Nanobody variants against an Asp23/Gls24 family protein

The target is an Asp23/Gls24 family envelope stress response protein from Actinomycetes: MTGNPEPAGFGELADRIAQAARDCSGVADLAAGPSGNAGTYLPGRIVRGVVLRDTEVEIHVVARYGPPLPEVAAQVQRAVAPLVPGGAVHVAIDDIVDDTVDDTVDDTATPEPSPRADPG

The starting nanobody, numbered sequentially like the target, is: QVQLQESGGGLVQAGGSLRLSCAASGYIDGIVTTGWYRQAPGKEREFVAAIILLRGTEYADSVKGRFTISRDNAKNTVYLQMNSLKPEDTAVYYCAASEYFDAPPGYWGQGTQVTVSS

Computed backbone of the complex, before any changes:
Amino acid sequence: MTGNPEPAGFGELADRIAQAARDCSGVADLAAGPSGNAGTYLPGRIVRGVVLRDTEVEIHVVARYGPPLPEVAAQVQRAVAPLVPGGAVHVAIDDIVDDTVDDTVDDTATPEPSPRADPG
Amino acid sequence: QVQLQESGGGLVQAGGSLRLSCAASGYIDGIVTTGWYRQAPGKEREFVAAIILLRGTEYADSVKGRFTISRDNAKNTVYLQMNSLKPEDTAVYYCAASEYFDAPPGYWGQGTQVTVSS
Repeated sequence: MTGNPEPAGFGELADRIAQAARDCSGVADLAAGPSGNAGTYLPGRIVRGVVLRDTEVEIHVVARYGPPLPEVAAQVQRAVAPLVPGGAVHVAIDDIVDDTVDDTVDDTATPEPSPRADPG
Repeated sequence: QVQLQESGGGLVQAGGSLRLSCAASGYIDGIVTTGWYRQAPGKEREFVAAIILLRGTEYADSVKGRFTISRDNAKNTVYLQMNSLKPEDTAVYYCAASEYFDAPPGYWGQGTQVTVSS
């Protein structure tokens, strides 16, 4: 790419924050908040889970089951802080998913009725 | 498009105070910096103060401690409280805004005159 990308703006900042949060090992995904609308609204797109305010950024995540939730929150705060040096980083954990329930094979290991619902 | 409208300028005696307002309208969701510049006759436009998203406020050395920039998000308005005014503060004050960090303002108001008499 020739030269520097476009100057960093509102959308690029939101994108970088979302990526930093998503890259945290304790985070399964970004989330839309309790009301379903948390995000940064841009022309033609939304950065889900990142809310930019004057002096703080609010980040909504789905945490992976395992690590204590305060450690997940701290992980995200640490990853995002360099991107917002004058702002506070607030992390909201909207939900937890248990990726260690690997495919729930035991729930489907017994022969379940076929999709045809054949009792028998 | 962003439109900026200044108000609050006027004539004040040295040592006095004024509050300037900058009302923003249009598509303002992408604005990361709003601030004030001023231009005295025969001089270049110079930076006065700014509020920068997630970075806080900045002030020119010549106004630190006397001027305060603030924002009322409900009104989409940025204020410049100017205290302890001096004749050298006399200038046209411009509101300015940018969609980009670390870039010159892309949007400018029409300006409001501040005159400080001795």

All structures and effects of sequence changes here come from computational prediction, and none has been measured.

1. Y100→R in the binder's CDR3 gives a large predicted loss. The tyrosine rests against P7 in a target loop, whereas the arginine variant cannot be placed with confidence. Proline pairs well with aromatic rings, so a flexible, charged side chain is probably a poor substitute. The starting sequence remains the working design.

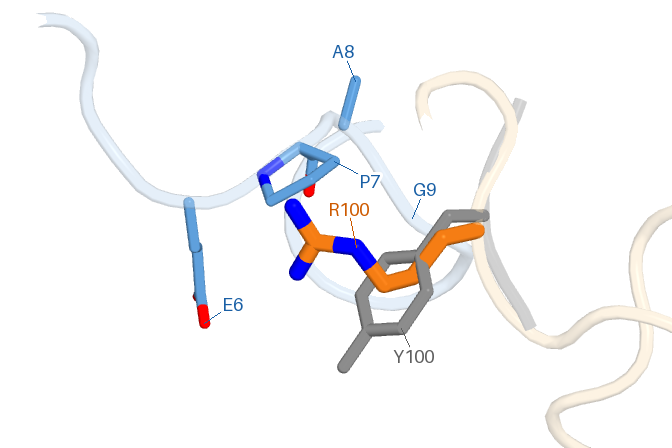
Y100→R laid onto the earlier pose near target E6, P7, A8 and G9, with the old side chain gray, the new one orange and target residues blue. Each close-up shows one of several predicted models, with close polar atoms joined by dashes; the discussion ignores those that don't recur across predictions.

2. With L53→W in CDR2, predicted affinity decreases sharply. The leucine lies against the target's helical F10 and loop residue D54, and tryptophan leaves no reliable binding arrangement. Its rigid double ring may need more room than this spot offers. Leucine stays.

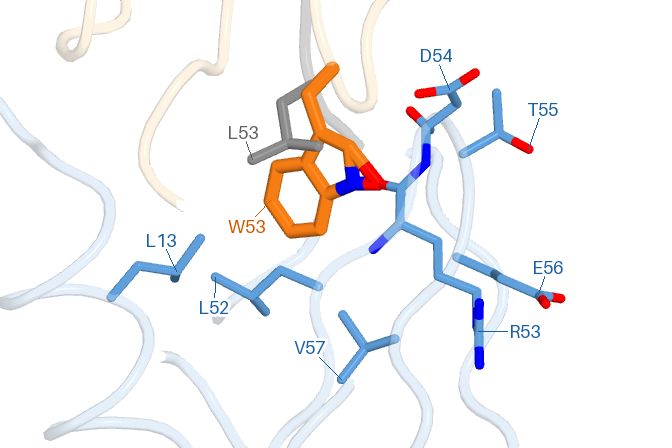
L53→W with target L13 and the stretch from L52 to V57.

3. V32→F in CDR1 brings a steep predicted loss. Valine makes a nonpolar contact with target F10, but the model finds no convincing complex with phenylalanine. Pairing two aromatic rings can be favorable, though only if there is space, and here there may not be. The change is dropped.

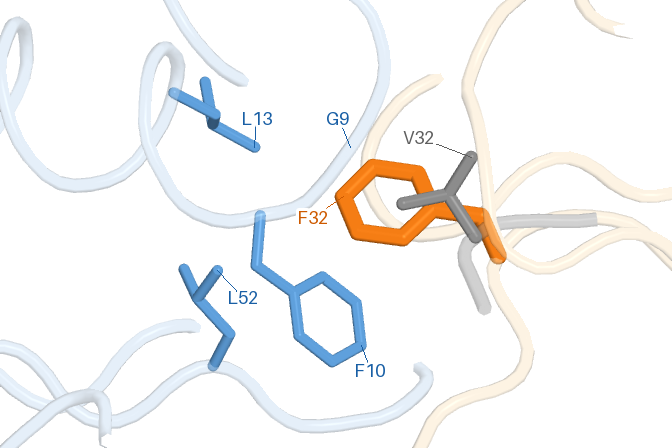
V32→F with target G9, F10, L13 and L52.

4. F101→H in CDR3 lowers predicted affinity greatly. The phenylalanine sits against target G9 and L13 while its backbone hydrogen-bonds to that of A8. With histidine, the binder's placement becomes uncertain. A smaller, more polar ring likely covers this nonpolar patch less well, so phenylalanine is retained.

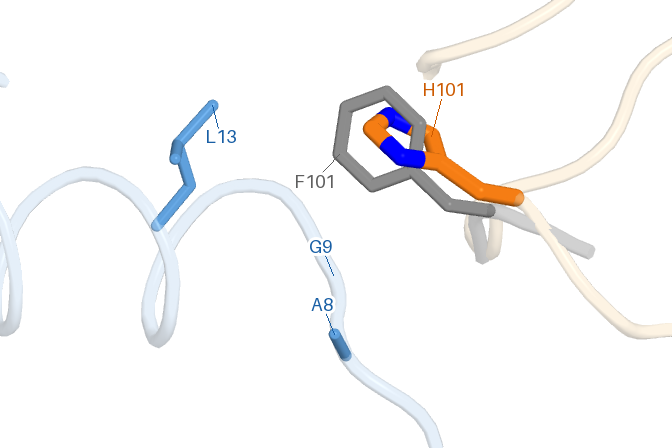
F101→H laid onto the earlier pose, beside target A8, G9 and L13.

5. For V32→I, the result is a large predicted loss. Isoleucine keeps valine's branching and nonpolar character and adds just one carbon, yet the contact with target F10 gives way to an unreliable model. That suggests a very close fit, although no specific clash can be identified. The working design keeps valine.

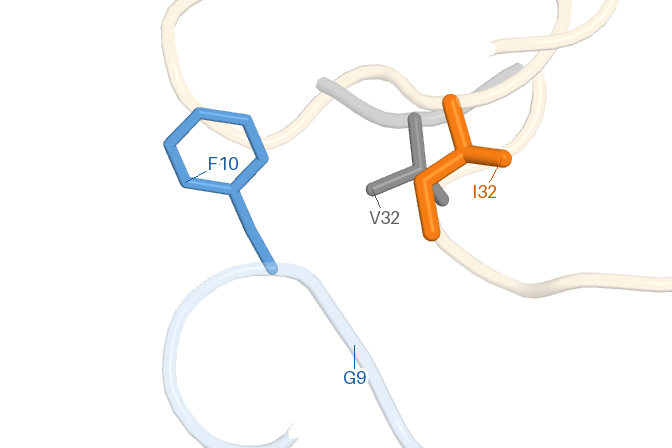
V32→I next to target G9 and F10.

6. L54→W in CDR2 causes a major drop in predicted affinity. The binder's leucine nestles against target T55, E56 and V84, and its backbone hydrogen-bonds to the backbones of target D54, G86 and G87. The tryptophan variant has no dependable pose. Added bulk could plausibly push the loop out of position for those bonds, and the change is discarded.

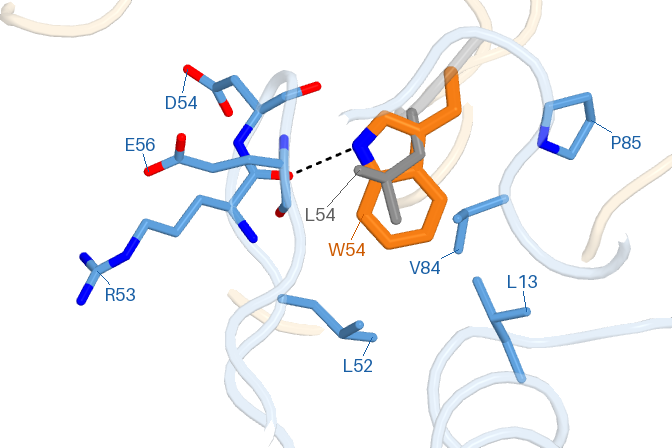
L54→W among target L13, L52, R53, D54, E56, V84 and P85.

7. V32→Y produces a heavy predicted loss. Where valine meets target F10, tyrosine yields no trustworthy arrangement. Together with phenylalanine and isoleucine, it suggests that this position has little room for anything larger. The working design is still the starting sequence.

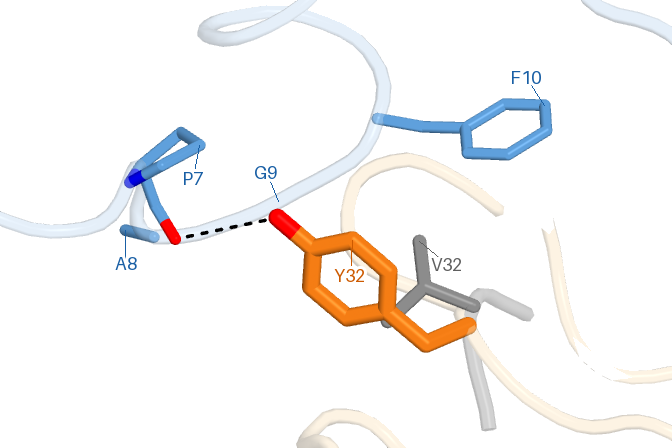
V32→Y with target P7, A8, G9 and F10.

8. With D29→T in CDR1, predicted affinity increases. Aspartate only grazes target F10, while threonine keeps that light contact and also brushes Y41 on a target strand. Removing a charge and adding a methyl group may suit these aromatic neighbors, though the contacts are too faint to settle the reason. T29 enters the working design.

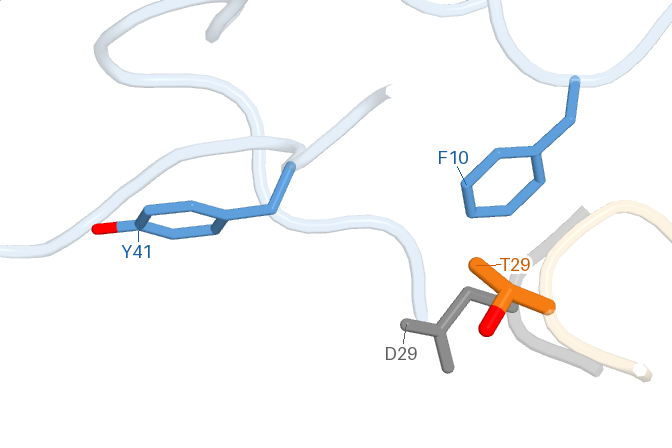
D29→T near target F10 and Y41.

9. T29→S gives a predicted loss. Serine still skims target F10 but no longer reaches Y41. Both side chains are neutral and carry a hydroxyl, so threonine's methyl group seems to matter, through that light contact or through the shape it gives the loop. Threonine stays.

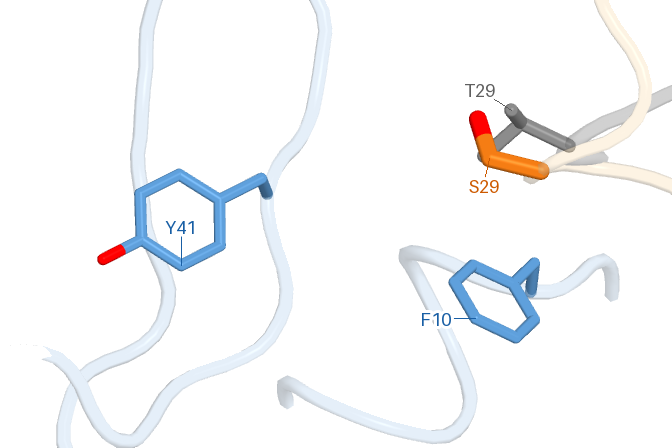
T29→S near target F10 and Y41.

10. Predicted affinity falls steeply with L54→Q. The leucine's contacts with target T55, E56 and V84 and its backbone hydrogen bonds have no reliable counterpart, since the variant cannot be positioned confidently. Glutamine is close to leucine in size, which suggests that the site needs nonpolar character as well as a suitable shape. The working design is unchanged.

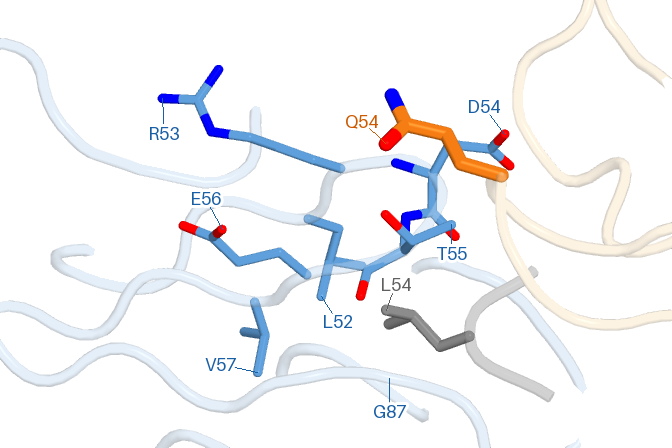
L54→Q laid onto the earlier pose, with target L52 through V57 and G87.

11. Y100→W results in a predicted loss. In the current working design, the tyrosine only lightly touches target A8 and G9, and tryptophan presses more fully against both. The contacts therefore do not explain the result, and more contact need not mean a better prediction. Tyrosine is kept.

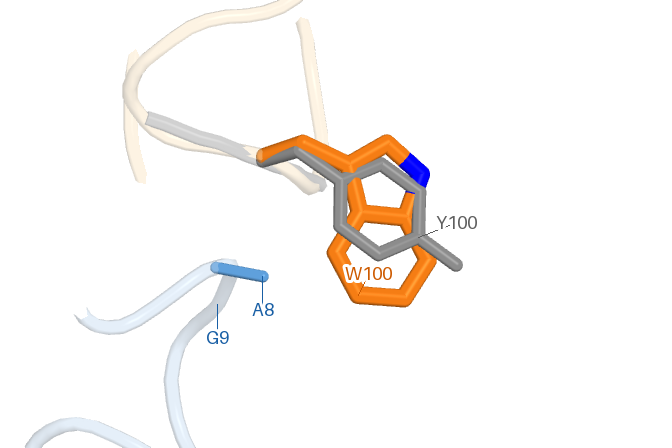
Y100→W beside target A8 and G9.

12. G30→Y in CDR1 gives a large predicted gain. Glycine, with no side chain, hardly reaches target F10. Tyrosine lies against F10, L42 and P43 and forms a hydrogen bond to the target's backbone at Y41. Its ring and hydroxyl appear well matched to a nonpolar surface with an available backbone group. Elsewhere, binder L54 loses its backbone hydrogen bond to target D54, a cost the new contacts apparently outweigh. Y30 joins T29 in the working design.

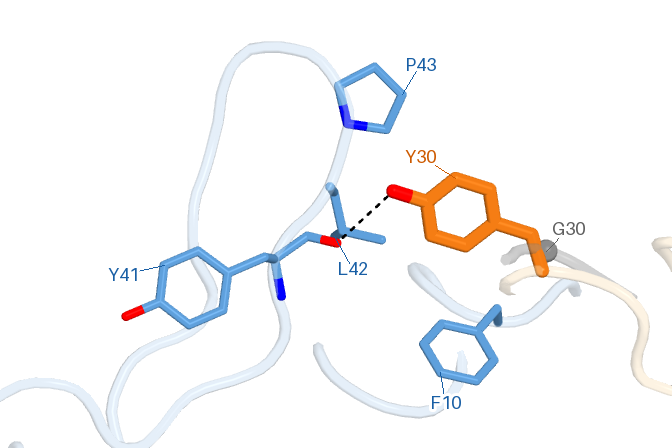
G30→Y with target F10, Y41, L42 and P43.

13. With F101→I, predicted affinity decreases markedly. Isoleucine preserves the backbone hydrogen bond to target A8 but gives up phenylalanine's packing against A8, G9 and L13. Binder L54 regains its backbone bond to target D54, and binder Y100 settles against G9, without making up the difference. Being nonpolar seems insufficient here without the ring's reach and shape. Phenylalanine remains.

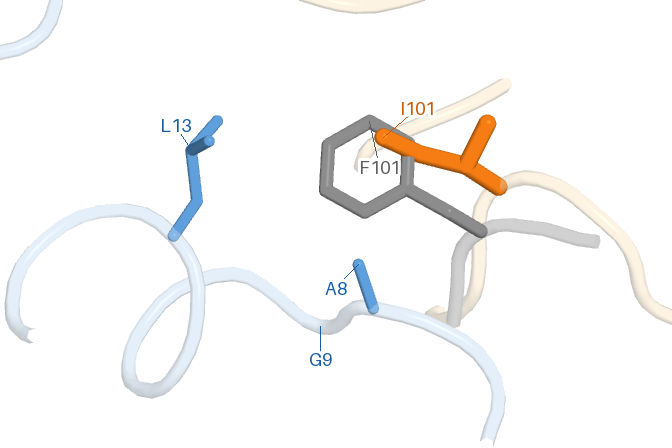
F101→I beside target A8, G9 and L13.

14. L54→F leads to a large predicted loss. Phenylalanine keeps the leucine's current contacts with target L52, T55, E56 and V84 and adds L13. However, its backbone now bonds only to target G86, losing G87. The ring may fit only by shifting the CDR2 backbone, consistent with a site that prefers leucine's shape. The change is not carried forward.

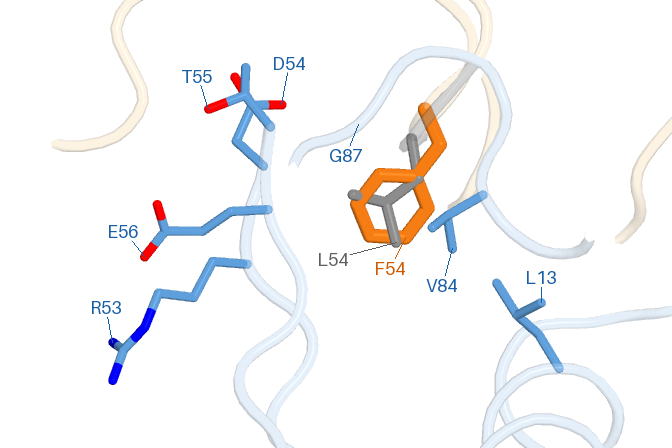
L54→F among target L13, R53, D54, T55, E56, V84 and G87.

15. V32→N incurs a large predicted loss. Valine's contact with target F10 is replaced by a complex too uncertain to interpret. Asparagine is near valine in size but polar and differently branched. Taken with the larger replacements, this points to a need for both a compact shape and a nonpolar surface. Valine stays.

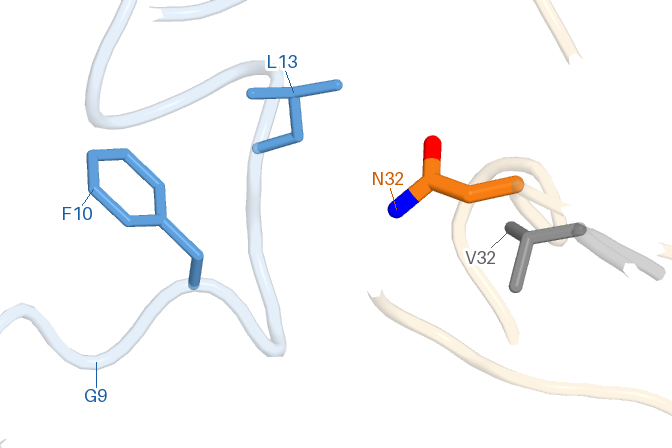
V32→N with target G9, F10 and L13.

16. F101→W reduces predicted affinity sharply. Phenylalanine covers target A8, G9 and L13 and makes its backbone bond to A8, while tryptophan gives no credible pose. Since histidine and isoleucine also do poorly, the site probably favors a nonpolar ring of about phenylalanine's size. The working design keeps F101.

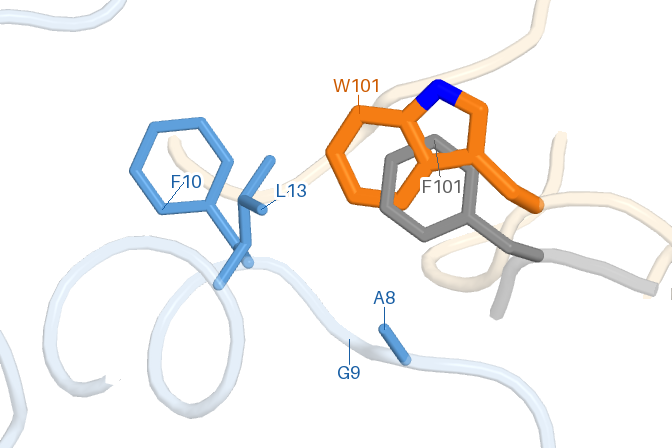
F101→W with target A8, G9, F10 and L13.

The best design overall carries D29→T and G30→Y, with a confidently modelled interface and a large predicted gain over the start: QVQLQESGGGLVQAGGSLRLSCAASGYITYIVTTGWYRQAPGKEREFVAAIILLRGTEYADSVKGRFTISRDNAKNTVYLQMNSLKPEDTAVYYCAASEYFDAPPGYWGQGTQVTVSS

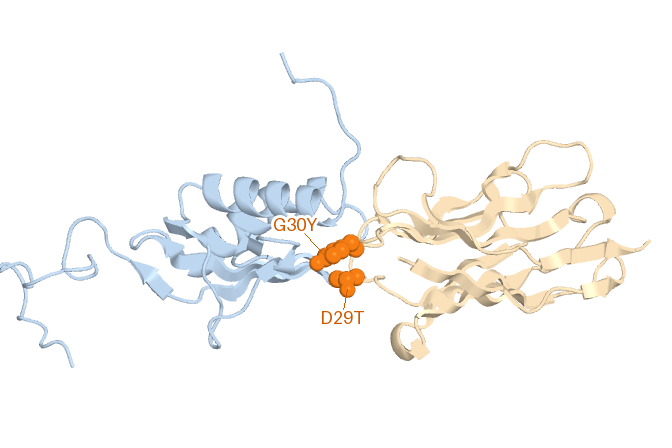
The final complex, with the target pale blue, the binder pale orange and the side chains that differ from the start as orange spheres.

The predictions favor a binder that surrounds target F10 with closely fitted side chains: tyrosine at 30, valine at 32 and leucine at 53. Y30 also extends the interface to target L42, P43 and the backbone of Y41. Beside it, threonine is preferred at 29 over aspartate or serine.

In CDR2, the predictions favor leucine at 54, packed against target L52, T55, E56 and V84 with its backbone bonded to G86 and G87. Binder R55 against target P85 and a hydrogen bond from framework N73 to target D54 also contribute contacts, though neither position is varied. In CDR3, the preference is for tyrosine at 100 over target P7 and A8, and phenylalanine at 101 over A8, G9 and L13, with a backbone bond to A8.

The changes to avoid, by these predictions, are extra bulk at binder positions 32, 53, 54, 100 and 101, polar or charged replacements at 32, 54, 100 and 101, and trading the ring at 101 for isoleucine. The predicted gains come from CDR1 positions that initially make little contact, while the residues already packed against the target are best left as they are.